User: An exposed valine on a strand of cyclic pyranopterin monophosphate synthase lies at the centre of the site my minibinder is meant to cover.

Target: MDEKLTHVDKDGRARMVDVGDKPVTRRVAIAEGRVSMSAEAFRQLEENRLAKGDALAVARLAGIQAAKRTSDWVPLCHSIPLNEVVVDFVLDADTSAVVVTGRASADWTTGVEMEALVAVSAACLAIYDMTKAVDRGVEIGGVHLLEKSGGRSGHWTRSPL

Starting binder: GRAARLARLNRHALLALRRFFPSVGLDPSWVAEVEPGQDADPSRVRVRGRNPRGEERRFLVVADPFRIDV

Backbone model:
């Protein structure tokens, strides 16, 4: 496996990866993140009683929109015409946390793991924003890739802990 | 076994559970109960199950109601 950095030229300067000769294949990536909060903030979110409105609806849209604009935040990423971005949630009352899952897919020459990660990150930020008036200590964490498939590297999944 | 119990879930809830099983440590084989969320919204499903330590766990799964994955 070639482990050298892909966004650096032979002189060590940053560059976009050249993908012009790579075949178009189906690419899928799934990422997750976690937003932890006080029991009171969680209860208001779960019961849809936050002052700013439905946090999960806002977070879903924020994640989808951000994924489409990934190159604005990750400058060396190519712009990718995505087929689909899906953002879903699991509310875990025992830990007062929202688990956010983001899935991105495209038919393209590069993978879509950055788009999935950006979707999750933006959704987490929207939840943070919607709950911060109730809990100043809201925490975003655990943002990572769960799964990717497509391209020459094939299929990858995160090992369960 | 427990796969038959999951087949009794409504289709939307089952698809949502499949996406979240690894991340929340919910083993579908020990899911005891699934019920609709408030107002019977199919995009919001309450799930109860028992983890390997015997603790009851409760989740609310919120999925996109306009996405159908058969």

How do they meet?

Reply: That valine, target V90, sits against the binder's first helix and third strand, and this strand pairs with the backbone of target F89 and L91. The structures are computed rather than measured, as is every verdict on binding.

User: What happens with L to K at position 60 and V to H at position 62?

Reply: These third-strand residues make that pairing, with L60 resting on target L91 and V62 on target L56 and F89. Predicted affinity falls sharply. No reliable pose emerges, perhaps because polar side chains suit this hydrophobic patch poorly.

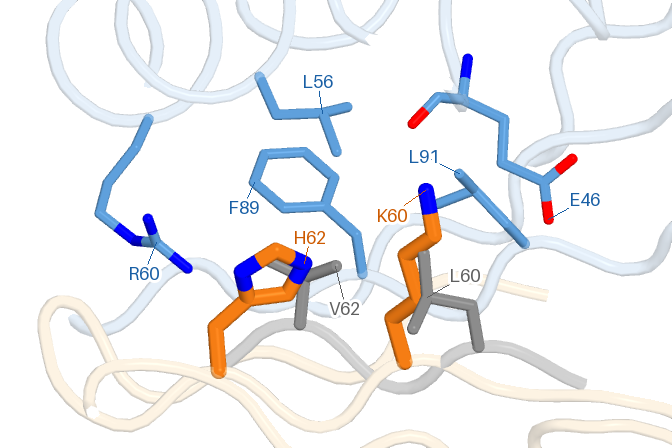
L to K at 60 and V to H at 62, overlaid on the earlier pose near target L56, F89 and L91, with old side chains gray, new ones orange and target residues blue. Throughout, dashed lines are the polar contacts of just the one model drawn; the text counts only contacts that most of the models share.

User: And R to N at position 44?

Reply: Binder R44, on the second strand, hydrogen-bonds to the backbone of target E46. The mutation is predicted to be neutral. Asparagine bonds to target R49 instead, apparently an even trade, so the start remains the incumbent, the best design so far.

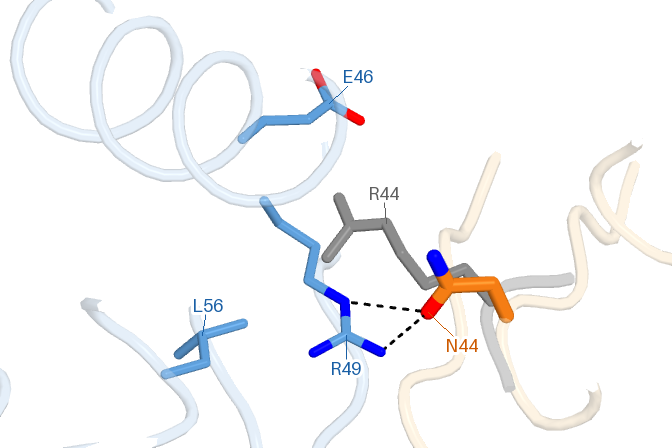
R to N at 44, near target E46 and R49.

User: F to D at position 66?

Reply: This loop phenylalanine has no lasting target contact. The variant is expected to help and becomes the incumbent. Aspartate has no steady partner either, although binder L17 now meets target V90 and binder A63 meets target D88. The contacts offer no direct explanation.

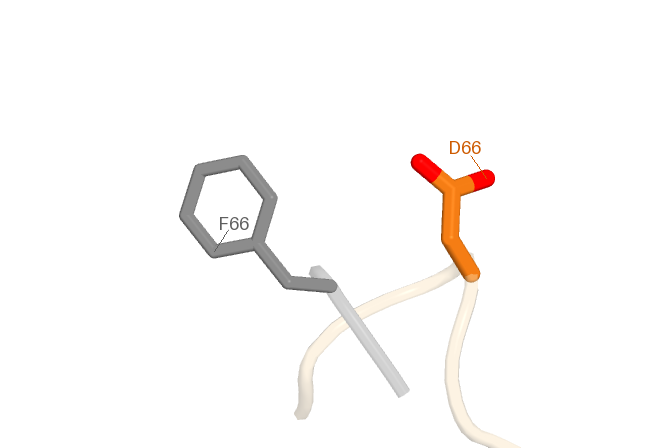
F to D at 66, with the old binder overlaid on the new pose.

User: What about R to M at position 44?

Reply: This gives up the arginine's bond to the target E46 backbone. Predicted affinity holds level, and the mutation is not kept. Methionine lies against target R49 and L50, which may offset the loss.

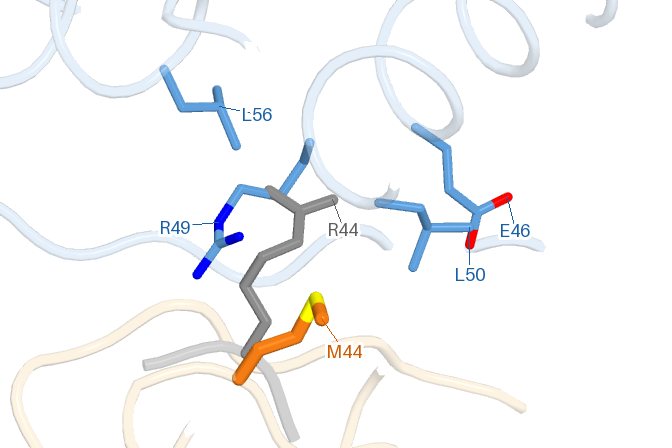
R to M at 44, near target E46, R49 and L50.

User: F to S at position 59, with L to K at position 60?

Reply: On the pairing strand, F59 covers target V90 and D92, while L60 holds target L91. The variant is predicted to weaken binding greatly. It has no dependable pose, plausibly because two neighbouring hydrophobic contacts vanish together.

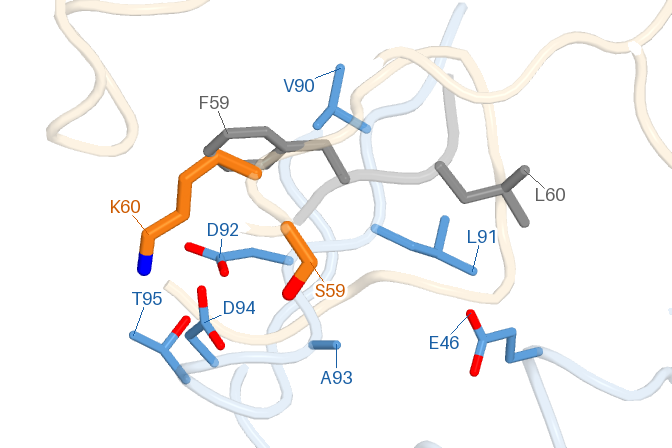
F to S at 59 and L to K at 60, overlaid on the earlier pose near target V90, L91 and D92.

User: A to V at position 16 and A to I at position 63?

Reply: Helix residue A16 has no steady partner, and loop residue A63 touches target D88. Predicted affinity rises substantially, making this the incumbent. Isoleucine keeps that contact, valine grazes target D88 and V90, and binder V61 settles against V90. Larger aliphatic groups may fill spare room, though neither mutation can be credited alone.

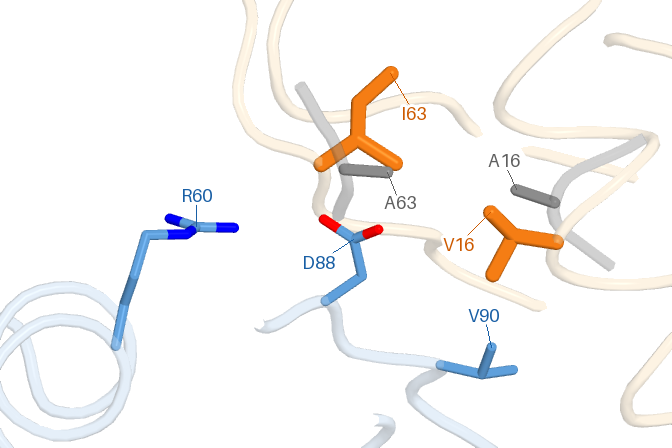
A to V at 16 and A to I at 63, near target R60, D88 and V90.

User: F to Y at position 59, plus D to N at position 69?

Reply: Binder F59 rests on target V90 and D92, whereas loop residue D69 makes no persistent contact. The pair is expected to hurt badly. Tyrosine keeps the same partners and asparagine gains none, so the contacts leave this unexplained.

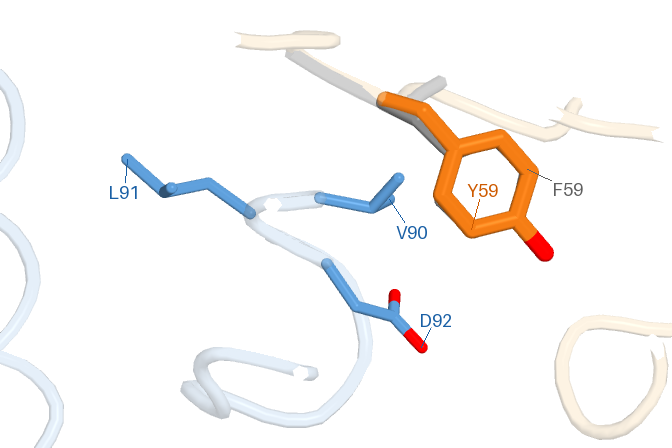
F to Y at 59, near target V90, L91 and D92.

User: F to N at position 20 and F to S at position 59?

Reply: In the incumbent, helix residue F20 touches target I30, E32, T101 and L146, and binder F59 covers target V90 and D92. The variant is predicted to be strongly deleterious. Asparagine meets target V99, while serine only brushes target V90 and L91. Lost packing is a likely cause, but the two effects cannot be separated.

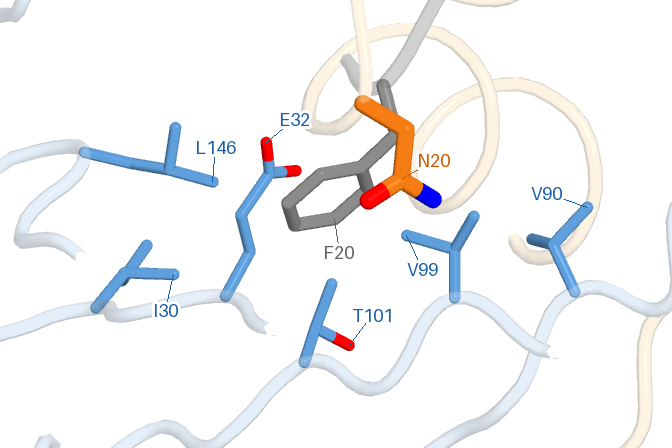
F to N at 20, near target I30, E32, V99, T101 and L146.

User: How about F to Y at position 20 with L to R at position 60?

Reply: Binder F20 has those same four partners, and L60 lies on target L91. This is expected to reduce affinity. Tyrosine touches target I30 and R103, while arginine keeps the strand pairing and adds a salt bridge to target E46. That bridge seemingly cannot repay the altered packing.

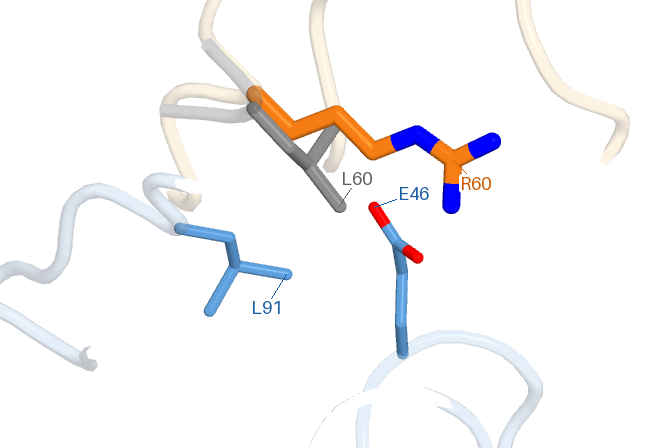
L to R at 60, near target E46 and L91.

User: F to K at position 20 and I to Y at position 63?

Reply: Binder F20 sits on the patch around target I30, and I63 on target D88. Predicted affinity falls. Lysine forms a salt bridge with D88, tyrosine merely skims target R60 and D88, and binder R19 loses its bridge to target E147. Either mutation could be loosening the fit.

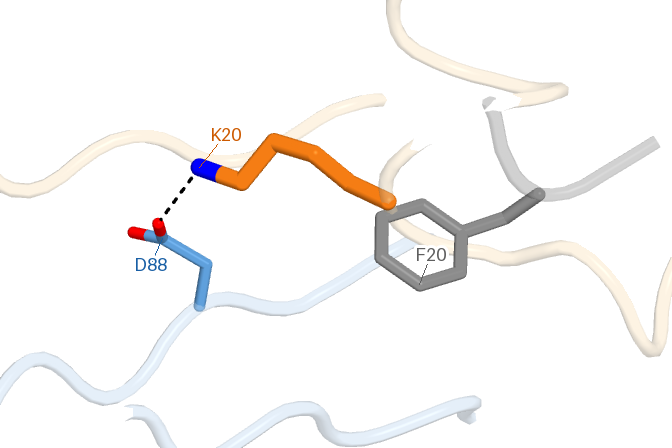
F to K at 20 near target D88, with the old binder overlaid on the new pose.

User: F to A at position 20, alone?

Reply: This removes the ring touching target I30, E32, T101 and L146. It is predicted to strengthen binding and is carried forward. Alanine meets target V99, binder H12 and V16 engage target D88, and binder V24 reaches target D92, although salt bridges to target E84 and E147 disappear. A small residue may let the helix seat better. The earlier replacements here were larger and more polar, and each came with a second mutation.

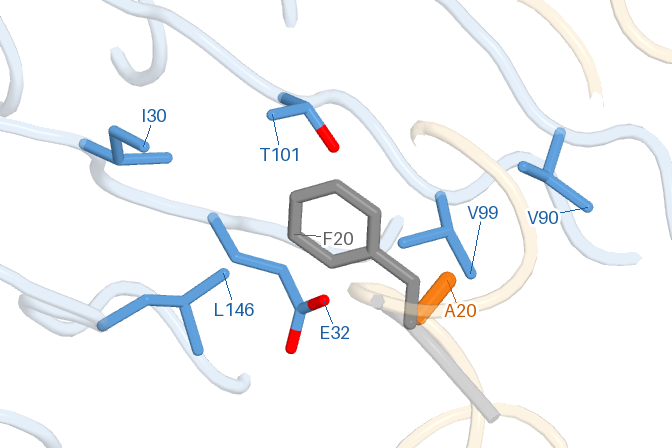
F to A at 20, near target I30, E32, V99, T101 and L146.

User: V to F at position 61?

Reply: This third-strand valine now only grazes target F89 and V90. The mutation is expected to reduce affinity steeply. Phenylalanine presses on V90, but binder V16, L17 and V24 lose their contacts, suggesting that the ring wedges the helix away.

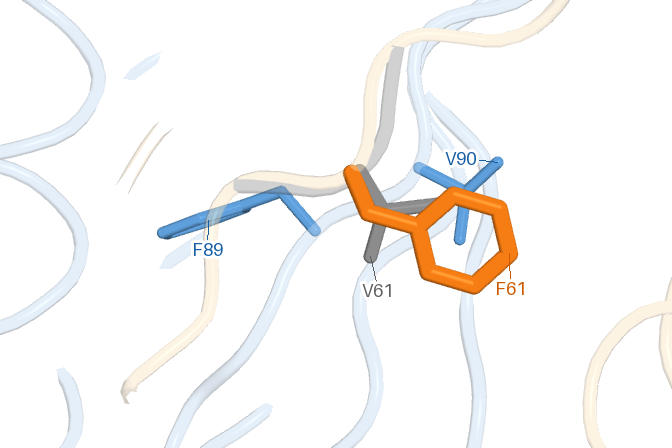
V to F at 61, near target F89 and V90.

User: F to Y at position 59, with D to Q at position 64?

Reply: Binder F59 covers target V90 and D92, and loop residue D64 leans on target R60. Predicted affinity falls a long way. Tyrosine keeps its partners, and glutamine even adds hydrogen bonds to the backbone of target V85 and V87. Losing a negative charge beside R60 may matter. Both variants with Y59 fare badly, which casts suspicion on its hydroxyl without isolating it.

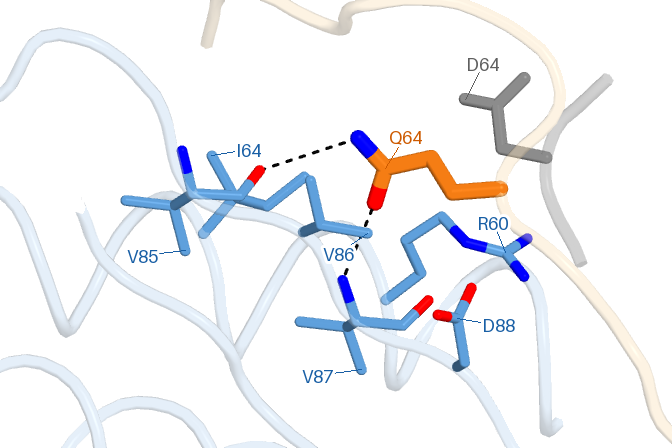
D to Q at 64, near target R60 and V85 to D88.

User: R to N at position 44 and V to R at position 61?

Reply: Binder R44 bonds to the target E46 backbone, and V61 lightly touches target F89 and V90. The combination is predicted to be highly deleterious. Asparagine bonds to target R49 and arginine lies on V90, while binder H12, V16 and R19 lose contacts. Since N44 was neutral in an earlier background, bulk or charge at 61 is the likelier cause.

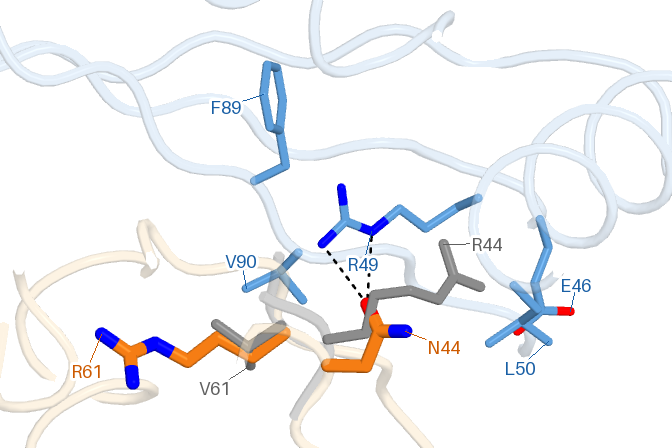
R to N at 44 and V to R at 61, near target E46, R49, F89 and V90.

User: R to I at position 57?

Reply: This third-strand arginine forms salt bridges with target D92 and D94. Replacing it is expected to hurt severely. Isoleucine hardly reaches D94 and cannot pair with either acid, which probably explains the drop.

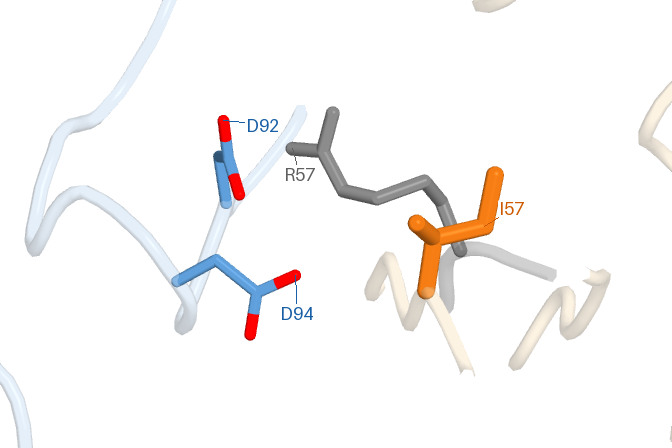
R to I at 57, near target D92 and D94.

User: R to S at position 19?

Reply: Helix residue R19 lies on target I30, close to the like charge of target R103. The mutation is predicted to weaken binding markedly. Serine just brushes target I30 and L146, and binder V24 and D69 lose packing contacts. The arginine's long chain seems worth more than any repulsion costs.

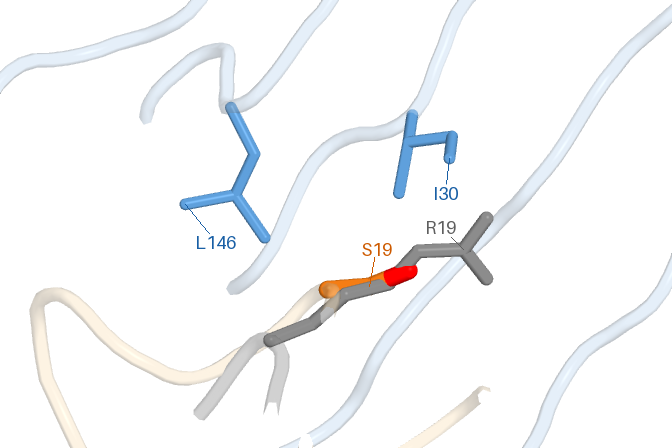
R to S at 19, near target I30 and L146.

User: Which design comes out best overall?

Reply: The one carrying A to V at position 16, F to A at position 20, A to I at position 63 and F to D at position 66. Its modelled interface is confident, and its predicted binding is far stronger than the start's.

Final binder: GRAARLARLNRHALLVLRRAFPSVGLDPSWVAEVEPGQDADPSRVRVRGRNPRGEERRFLVVIDPDRIDV

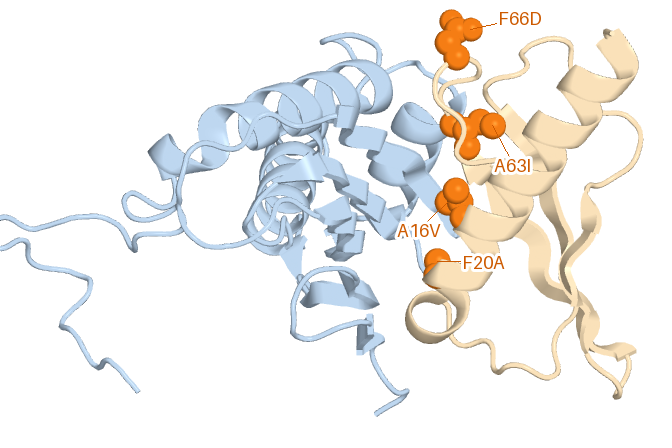
The final complex, with the target pale blue, the binder pale orange and the side chains changed from the start as orange spheres.

User: What does this target want from a binder?

Reply: The predictions favor a strand paired with target F89 and L91, bearing hydrophobic F59, L60 and V62, a compact valine at 61, and an arginine at 57 for target D92 and D94. On the binder's helix they favor a small alanine at 20 and a long arginine at 19, with V16 and the loop's I63 together flanking target D88. Aspartate is preferred to phenylalanine at 66, while 44 tolerates arginine, asparagine or methionine.

They disfavor bulk at 61, losing the charge at 57 and shortening 19. Polar replacements at 59, 60 and 62 also look best avoided, although that evidence comes only from paired mutations.